User: How does this starting minibinder sit on its target, a CENP-V/GFA domain-containing protein from Pseudomonadota?

Starting design: SREIRDMIRRIRRVIRALRRLKRNAGGGRGREQIAHVIINIEEALEDFHELIEEDARRHGGPSRSYYEYLRALEELRRENEEAAQ

Target: MIHRGSCLCGGVRYEIAGALTDVLNCHCSMCRKLHAAAFRTRAKVRTADWKTLCGEHLLSFYESSPGEWKSFCSVCGSSLFTRFDADPQVLGFPLGTLDTDPQVSASRHVFVASKAPWFTITDALPRHETY

Predicted structure:
């Protein structure tokens, strides 16, 4: 199972040769600002399964929380993988940059205490105030 | 190894940053950041225990560097637990 994705400008392209785990919708204020959206749908993947095919030199990083580093394309701003100082064997990434259908969906909403007031959750997924 | 030492250095920086967040009694963003640190620590501890078990199977016992990293993660966890009281 191979997943493929890219940033908006196409300068960064990636492959994932492995399972996507812990798929969730994150409503925290940082995700809302980073993605300019009501929430971020995020999966986790093992670092060893991620391969940046091109554009590694375009990646910039922002530390959104201590030890949590969001990568993004320096040309177009697309958010890509997230690195964790405490667990370098795992990456997070937003599903929105995938070019292929991962055939998985979010299992829950987290950080609902920070949900955008203009967005209404209409599904029946579990909702957690923080995690 | 140099990689593990770099990881320990990064975690000690995270401990200092967590202390600052708690001292500042940050608003909603600060509490979110603290929660992210805690979540990431707990998930790292779970994953790291699996890694130690696999390394021990291959080498007849986990490396000293992995124990040093585990201590750094447990220190960070203890800092959080003390603050929660």
């Amino acid at each position: 199972m191979i997943h493929r994705g890219s940033c908006l400008c196409g300068g960064v392209r990636y492959e994932i040769a492995g399972a996507l785990t812990d798929v969730l919708n994150c409503h925290c204020s940082m995700c809302r600002k980073l993605h300019a959206a009501a929430f971020r749908t995020r999966a986790k993947v093992r670092t060893a399964d991620w391969k940046t095919l091109c554009g590694e030199h375009l990646l910039s990083f922002y530390e959104s929380s201590p030890g949590e580093w969001k990568s993004f394309c320096s040309v177009c701003g697309s958010s890509l993988f997230t690195r964790f100082d405490a667990d370098p064997q795992v990456l997070g990434f937003p599903l929105g940059t995938l070019d292929t259908d991962p055939q998985v969906s979010a299992s829950r909403h987290v950080f609902v205490a920070s949900k955008a007031p203009w967005f209404t959750i209409t599904d029946a997924l579990p909702r957690h105030e923080t995690y | 190894s140099r990689e593990i030492r770099d990881m320990i250095r990064r975690i000690r920086r995270v401990i200092r940053a967590l202390r600052r967040l708690k001292r500042n009694a940050g608003g909603g963003r600060g509490r979110e950041q603290i929660a992210h640190v805690i979540i990431n620590i707990e998930e790292a501890l779970e994953d790291f225990h699996e890694l130690i078990e696999e390394d021990a199977r291959r080498h007849g016992g986990p490396s000293r560097s992995y124990y040093e990293y585990l201590r750094a993660l447990e220190e960070l966890r203890r800092e959080n637990e003390e603050a929660a009281q």

Model: All structures and binding effects here are inferred by computation, not observed. The binder's second helix makes most of the contacts. E32 hydrogen-bonds to target S29 and S114; A35, H36 and I39 gather around target F111; and E43 forms a salt bridge with target K44. From the first helix, I11 rests on target A86 and L21 on target P66.

User: Does D47S/P62R/Y69D make it a weaker binder?

Model: Yes, far weaker in the prediction, with no reliable bound arrangement. Serine removes a negative charge beside target D87, while binder P62, in a loop, and Y69, in the third helix, have no lasting contacts to lose. The contacts don't explain the drop, and the start remains the working design.

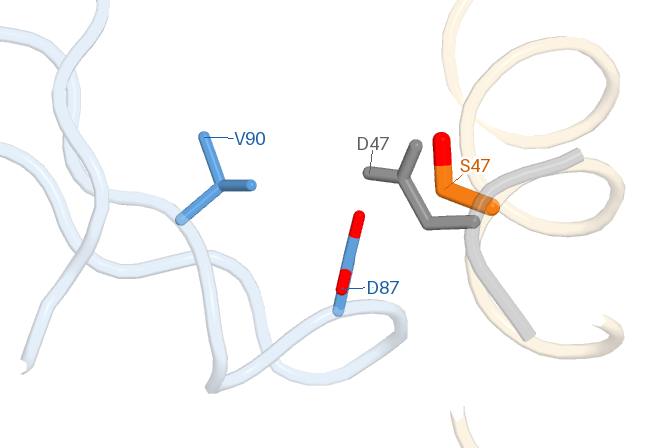
D47S is overlaid on the earlier pose near target D87 and V90, with the old side chain gray, the new one orange and target residues blue. In every panel, a dashed line is a polar contact in that particular model; the text goes by what most predictions agree on, which may be fewer bonds.

User: If we make V14F/Q33D/Y69D, do we lose affinity?

Model: Yes, predicted affinity falls steeply, and no convincing complex emerges. Binder Q33 ordinarily lies against target M30 and S65 and hydrogen-bonds to the target's S64 backbone, which the shorter aspartate may not reach. Phenylalanine also adds bulk where V14 grazes target P66 and D85. No single edit can be blamed.

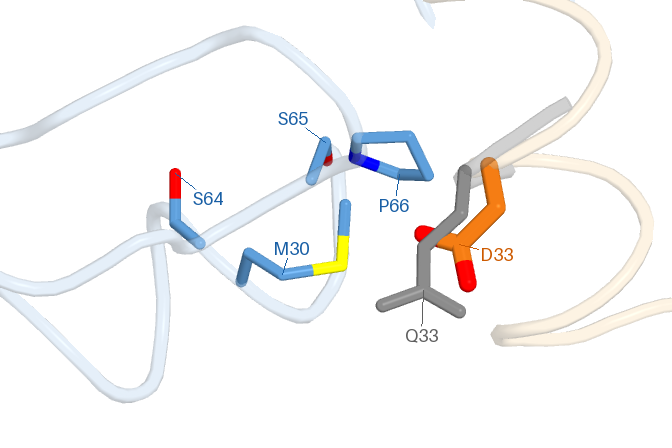
Q33D is shown with target M30, S64, S65 and P66.

User: Does M7R/E42R/E81K bind more tightly or more loosely than the working design?

Model: More tightly, as modelled. In the first helix, M7 has no stable partner, whereas the long, positive R7 forms a salt bridge with target D87. Binder R42 and K81 make no lasting contact, so R7 is the likeliest contributor, though binder D47 also gains a salt bridge with target R46. All three edits enter the working design.

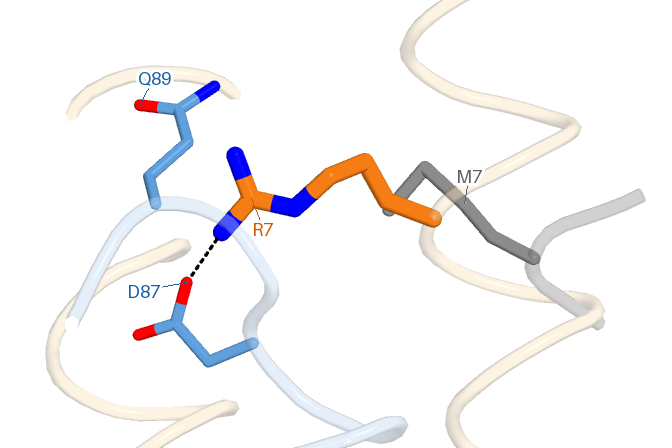
M7R is shown with target D87 and Q89, the old binder overlaid on the new pose.

User: Does R10P/I11V/A35L improve binding over that?

Model: No, computed binding declines, so the mutant is dropped. V11 still meets target A86, and L35 keeps target F111 while adding target T130. However, R10's contact with target P88 gives way to a proline that only brushes target D85. Proline lacks a backbone hydrogen-bond donor and may distort the first helix.

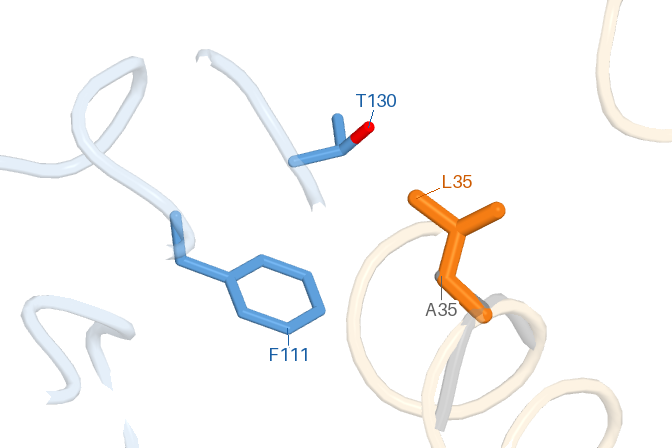
A35L is shown with target F111 and T130.

User: Evaluate P62R/Y67H/N80F against the working design.

Model: It probably outperforms it, the predictions say, and becomes the new working design. These loop and third-helix positions hold no steady contact with the target before or after. Elsewhere, binder R10 gains a hydrogen bond to the target's D85 backbone, while V14 leaves that residue and D47 loses target R46. The contacts offer no clear explanation.

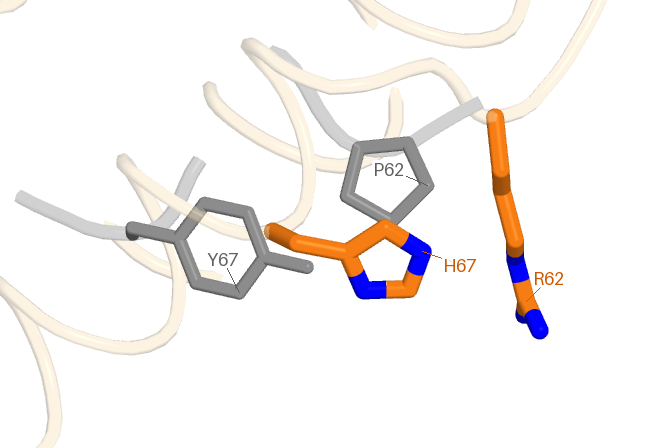
P62R and Y67H are shown with the old binder overlaid on the new pose and no target residue close enough to draw.

User: After I11L/I39H/D47S, does the binder attach better?

Model: No, it is expected to attach about as before. L11 keeps target A86, and S47 replaces a like-charge pairing with hydrogen bonds to target D87 and Q89. H39 retains target Y131 but gives up target F111, and binder E43 loses its bond to target Y131. Gains and losses may cancel, and the working design stays.

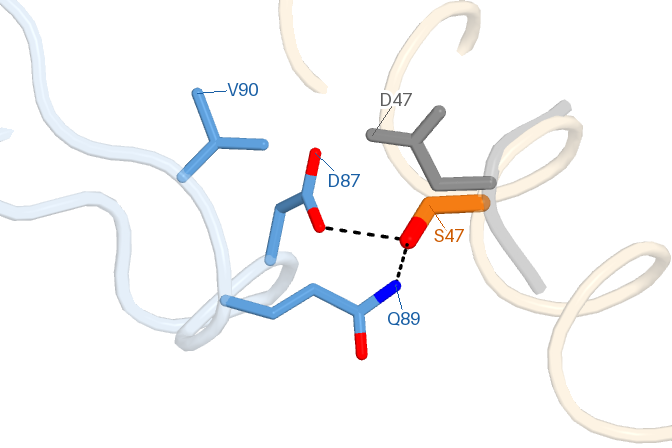
D47S is shown with target D87, Q89 and V90.

User: Does R7M/A25S/S65H weaken the binder?

Model: Yes, predicted binding is much weaker. Methionine forfeits R7's salt bridge to target D87, packing against target P88 and hydrogen bond to target Q89. Binder positions 25 and 65 stay out of the interface, which points toward the lost arginine. The working design keeps R7.

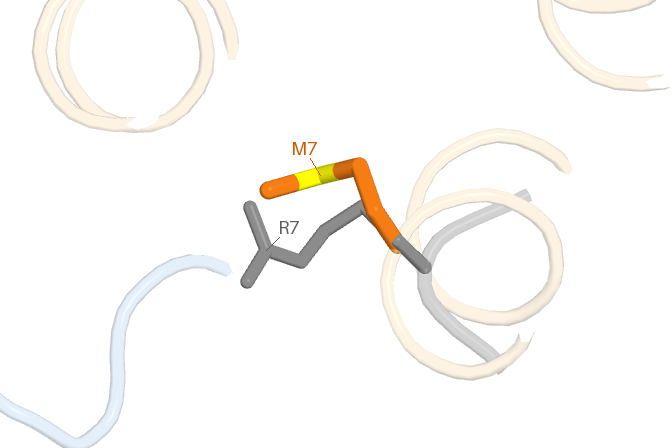
R7M is shown with the old binder overlaid on the new pose and no target residue within drawing range.

User: Do we lose affinity with R7P/V14L/H36Y?

Model: Yes, computed affinity drops sharply. L14 still touches target A86, and the larger Y36 adds target C28 and E68 to histidine's contacts. But P7 loses all of arginine's interactions and may bend the helix, while binder I11, I39 and N40 each lose packing. Any benefit from tyrosine is hidden.

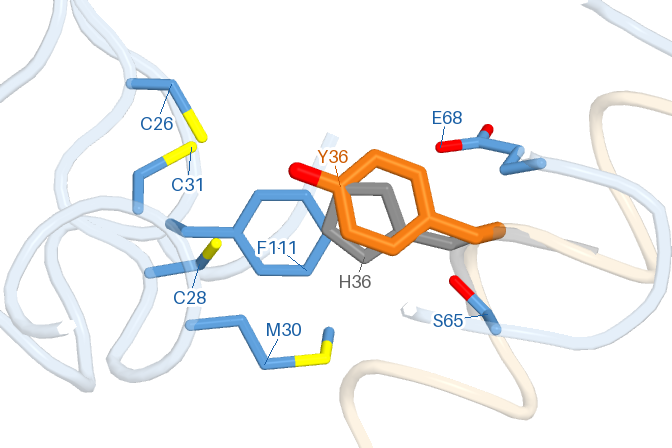
H36Y is shown with target C26, C28, M30, C31, S65, E68 and F111.

User: Is R10Y/E32R/A35I tighter or looser than the working design?

Model: Far looser by prediction, with no dependable placement on the target. Binder E32 hydrogen-bonds to target S29 and S114, and arginine, a donor with the opposite charge, probably cannot substitute. The other edits may disturb R10's bond to the target's D85 backbone and A35's fit against target F111.

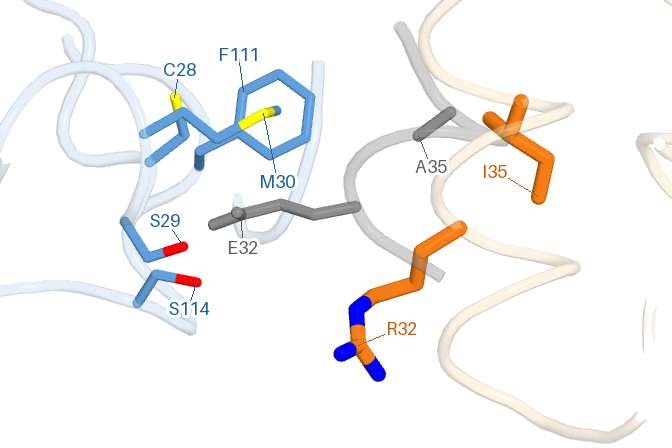
E32R and A35I are overlaid on the earlier pose near target C28, S29, M30, F111 and S114.

User: Is binding improved in V14L/E43L/D47L?

Model: No, modelled binding declines greatly. L14 and L47 keep touching target A86 and D87, respectively, but nonpolar L43 cannot reproduce glutamate's salt bridge to target K44 or hydrogen bond to target Y131. Binder R7 also loses its partners, so the mutant may suffer from missing polar links on both helices.

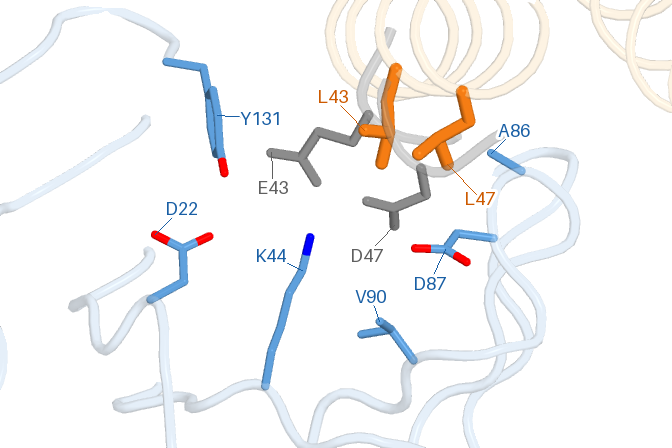
E43L and D47L are shown with target D22, K44, A86, D87, V90 and Y131.

User: How does R7M/D47T/Y69D compare with the working design?

Model: It is predicted to underperform it. T47 hydrogen-bonds to target D87, a seemingly better match than aspartate, but M7 merely skims target A86 in place of arginine's hold on that loop. Binder D69 makes no lasting contact, and since this mutant still docks, Y69D does not always prevent a modelled complex.

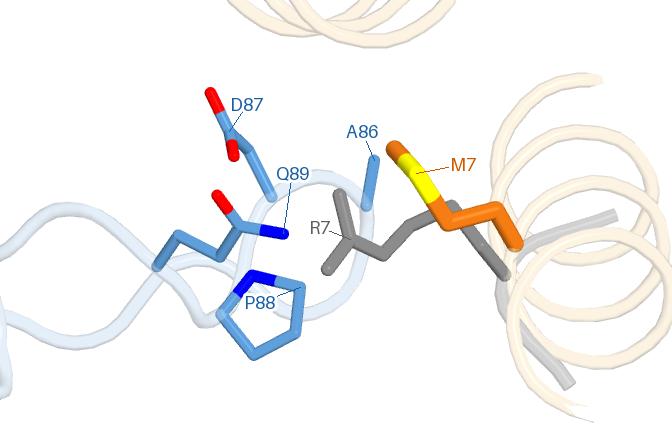
R7M is shown with target A86, D87, P88 and Q89.

User: Does the binder attach better after R7W/I39V/A44H?

Model: No, it is expected to attach far less well, and its position is uncertain. Tryptophan removes the charge facing target D87, valine shortens the side chain against target F111 and Y131, and histidine may crowd the spot where A44 meets target A86 and D87. Their effects cannot be separated.

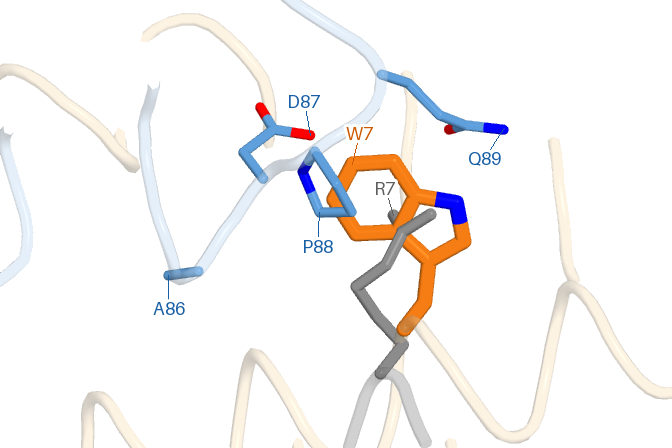
R7W is overlaid on the earlier pose near target A86, D87, P88 and Q89.

User: Does I11L/V14Q/I39H make it a weaker binder?

Model: No, predicted binding is essentially unchanged. Q14 keeps target A86, and its amide adds a hydrogen bond to the target's P66 backbone. Meanwhile, L11 only grazes target A86, and H39 again keeps target Y131 without target F111. This looks like an even trade, and the edits are not carried forward.

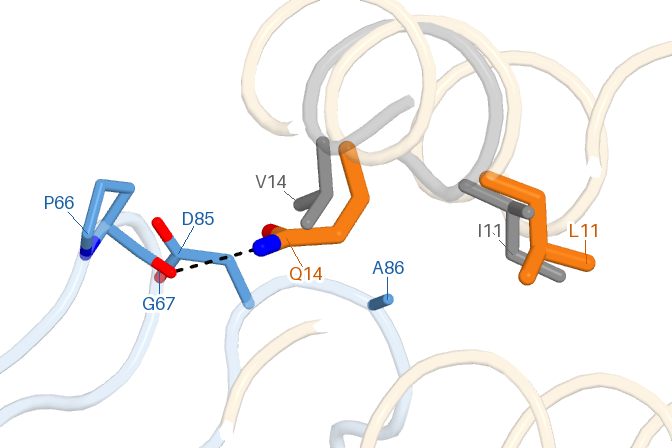
V14Q and I11L are shown with target P66, G67, D85 and A86.

User: If we make R7W/L21K/Q33H, does affinity fall?

Model: Yes, modelled affinity falls. K21 still rests on target P66, and H33 preserves the contacts with target M30 and S64, though not target S65. W7 lies against target D87 and Q89 without arginine's salt bridge or hydrogen bond, suggesting that bulk is a poor substitute for polar pairing here.

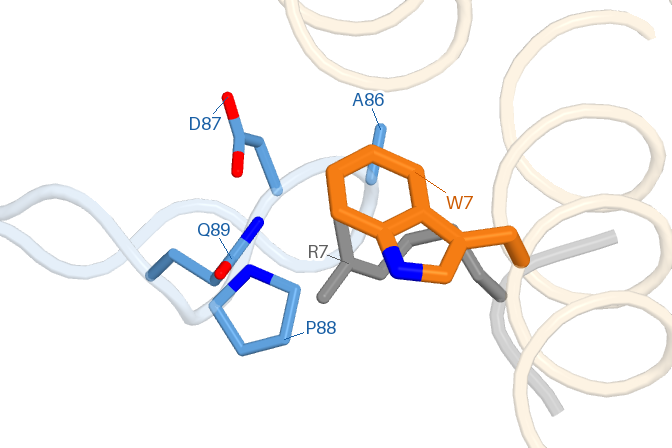
R7W is shown with target A86, D87, P88 and Q89.

User: Does V14F/I39M/E43I bind more tightly or more loosely?

Model: Much more loosely, according to the prediction. F14 spreads across target P66, G67, D85 and A86, but binder I11 loses its packing and M39 misses target F111. I43, like leucine before it, gives up the polar bonds to target K44 and Y131, a plausible source of the loss.

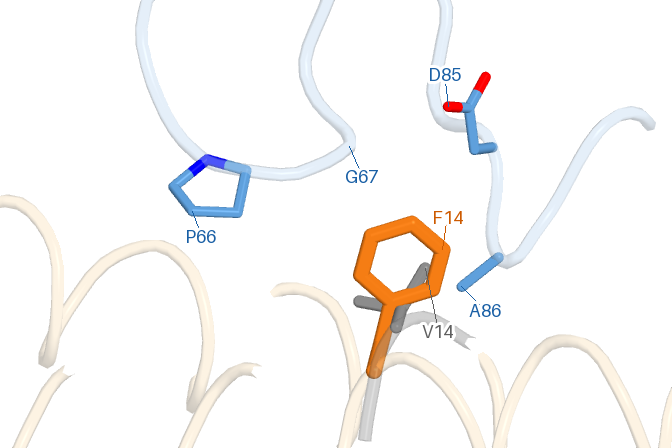
V14F is shown with target P66, G67, D85 and A86.

User: Does E3P/E43W/A44I improve on the working design?

Model: No, computed binding is far poorer. W43 leans on target K44 but cannot pair with its charge, and the bulkier I44 keeps target A86 while losing target D87. P3 drops a faint contact with target Q89, and binder R7 loses its bond there too. Removing E43 is again a suspect, though never tested alone.

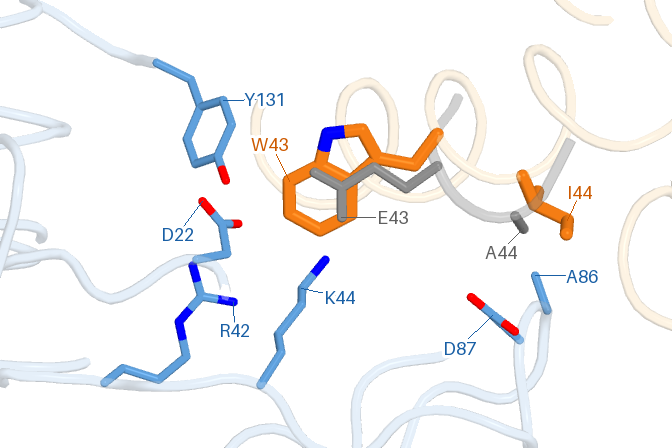
E43W and A44I are shown with target D22, R42, K44, A86, D87 and Y131.

User: Which design is best overall?

Model: The working design carrying M7R/E42R/E81K and P62R/Y67H/N80F. It is predicted to bind far better than the start, with a confidently modelled interface.

Final design: SREIRDRIRRIRRVIRALRRLKRNAGGGRGREQIAHVIINIREALEDFHELIEEDARRHGGRSRSYHEYLRALEELRREFKEAAQ

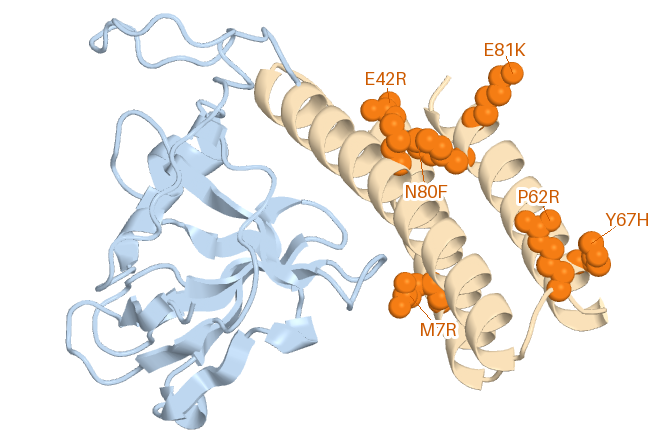
The final complex shows the target in pale blue, the binder in pale orange and side chains that differ from the start as orange spheres.

User: What does this target want from a binder?

Model: The predictions favor arginine at binder position 7, facing target D87, P88 and Q89, and glutamate at 43, pairing with target K44 and Y131. Every mutant replacing either fares worse, although each carries other edits too. The favored design also keeps hydrogen-bonding side chains at binder E32, Q33 and N40, packs A35, H36 and I39 around target F111, and has a small A44 against the target's A86 loop.

There seems to be room for leucine at binder position 11, glutamine at 14, histidine at 39 and serine at 47 in the combinations tried, without predicted gain. The predictions discourage prolines in the first helix, charge reversal at 32, bulk at 44 and, most consistently, trading the salt bridges at 7 and 43 for hydrophobic side chains.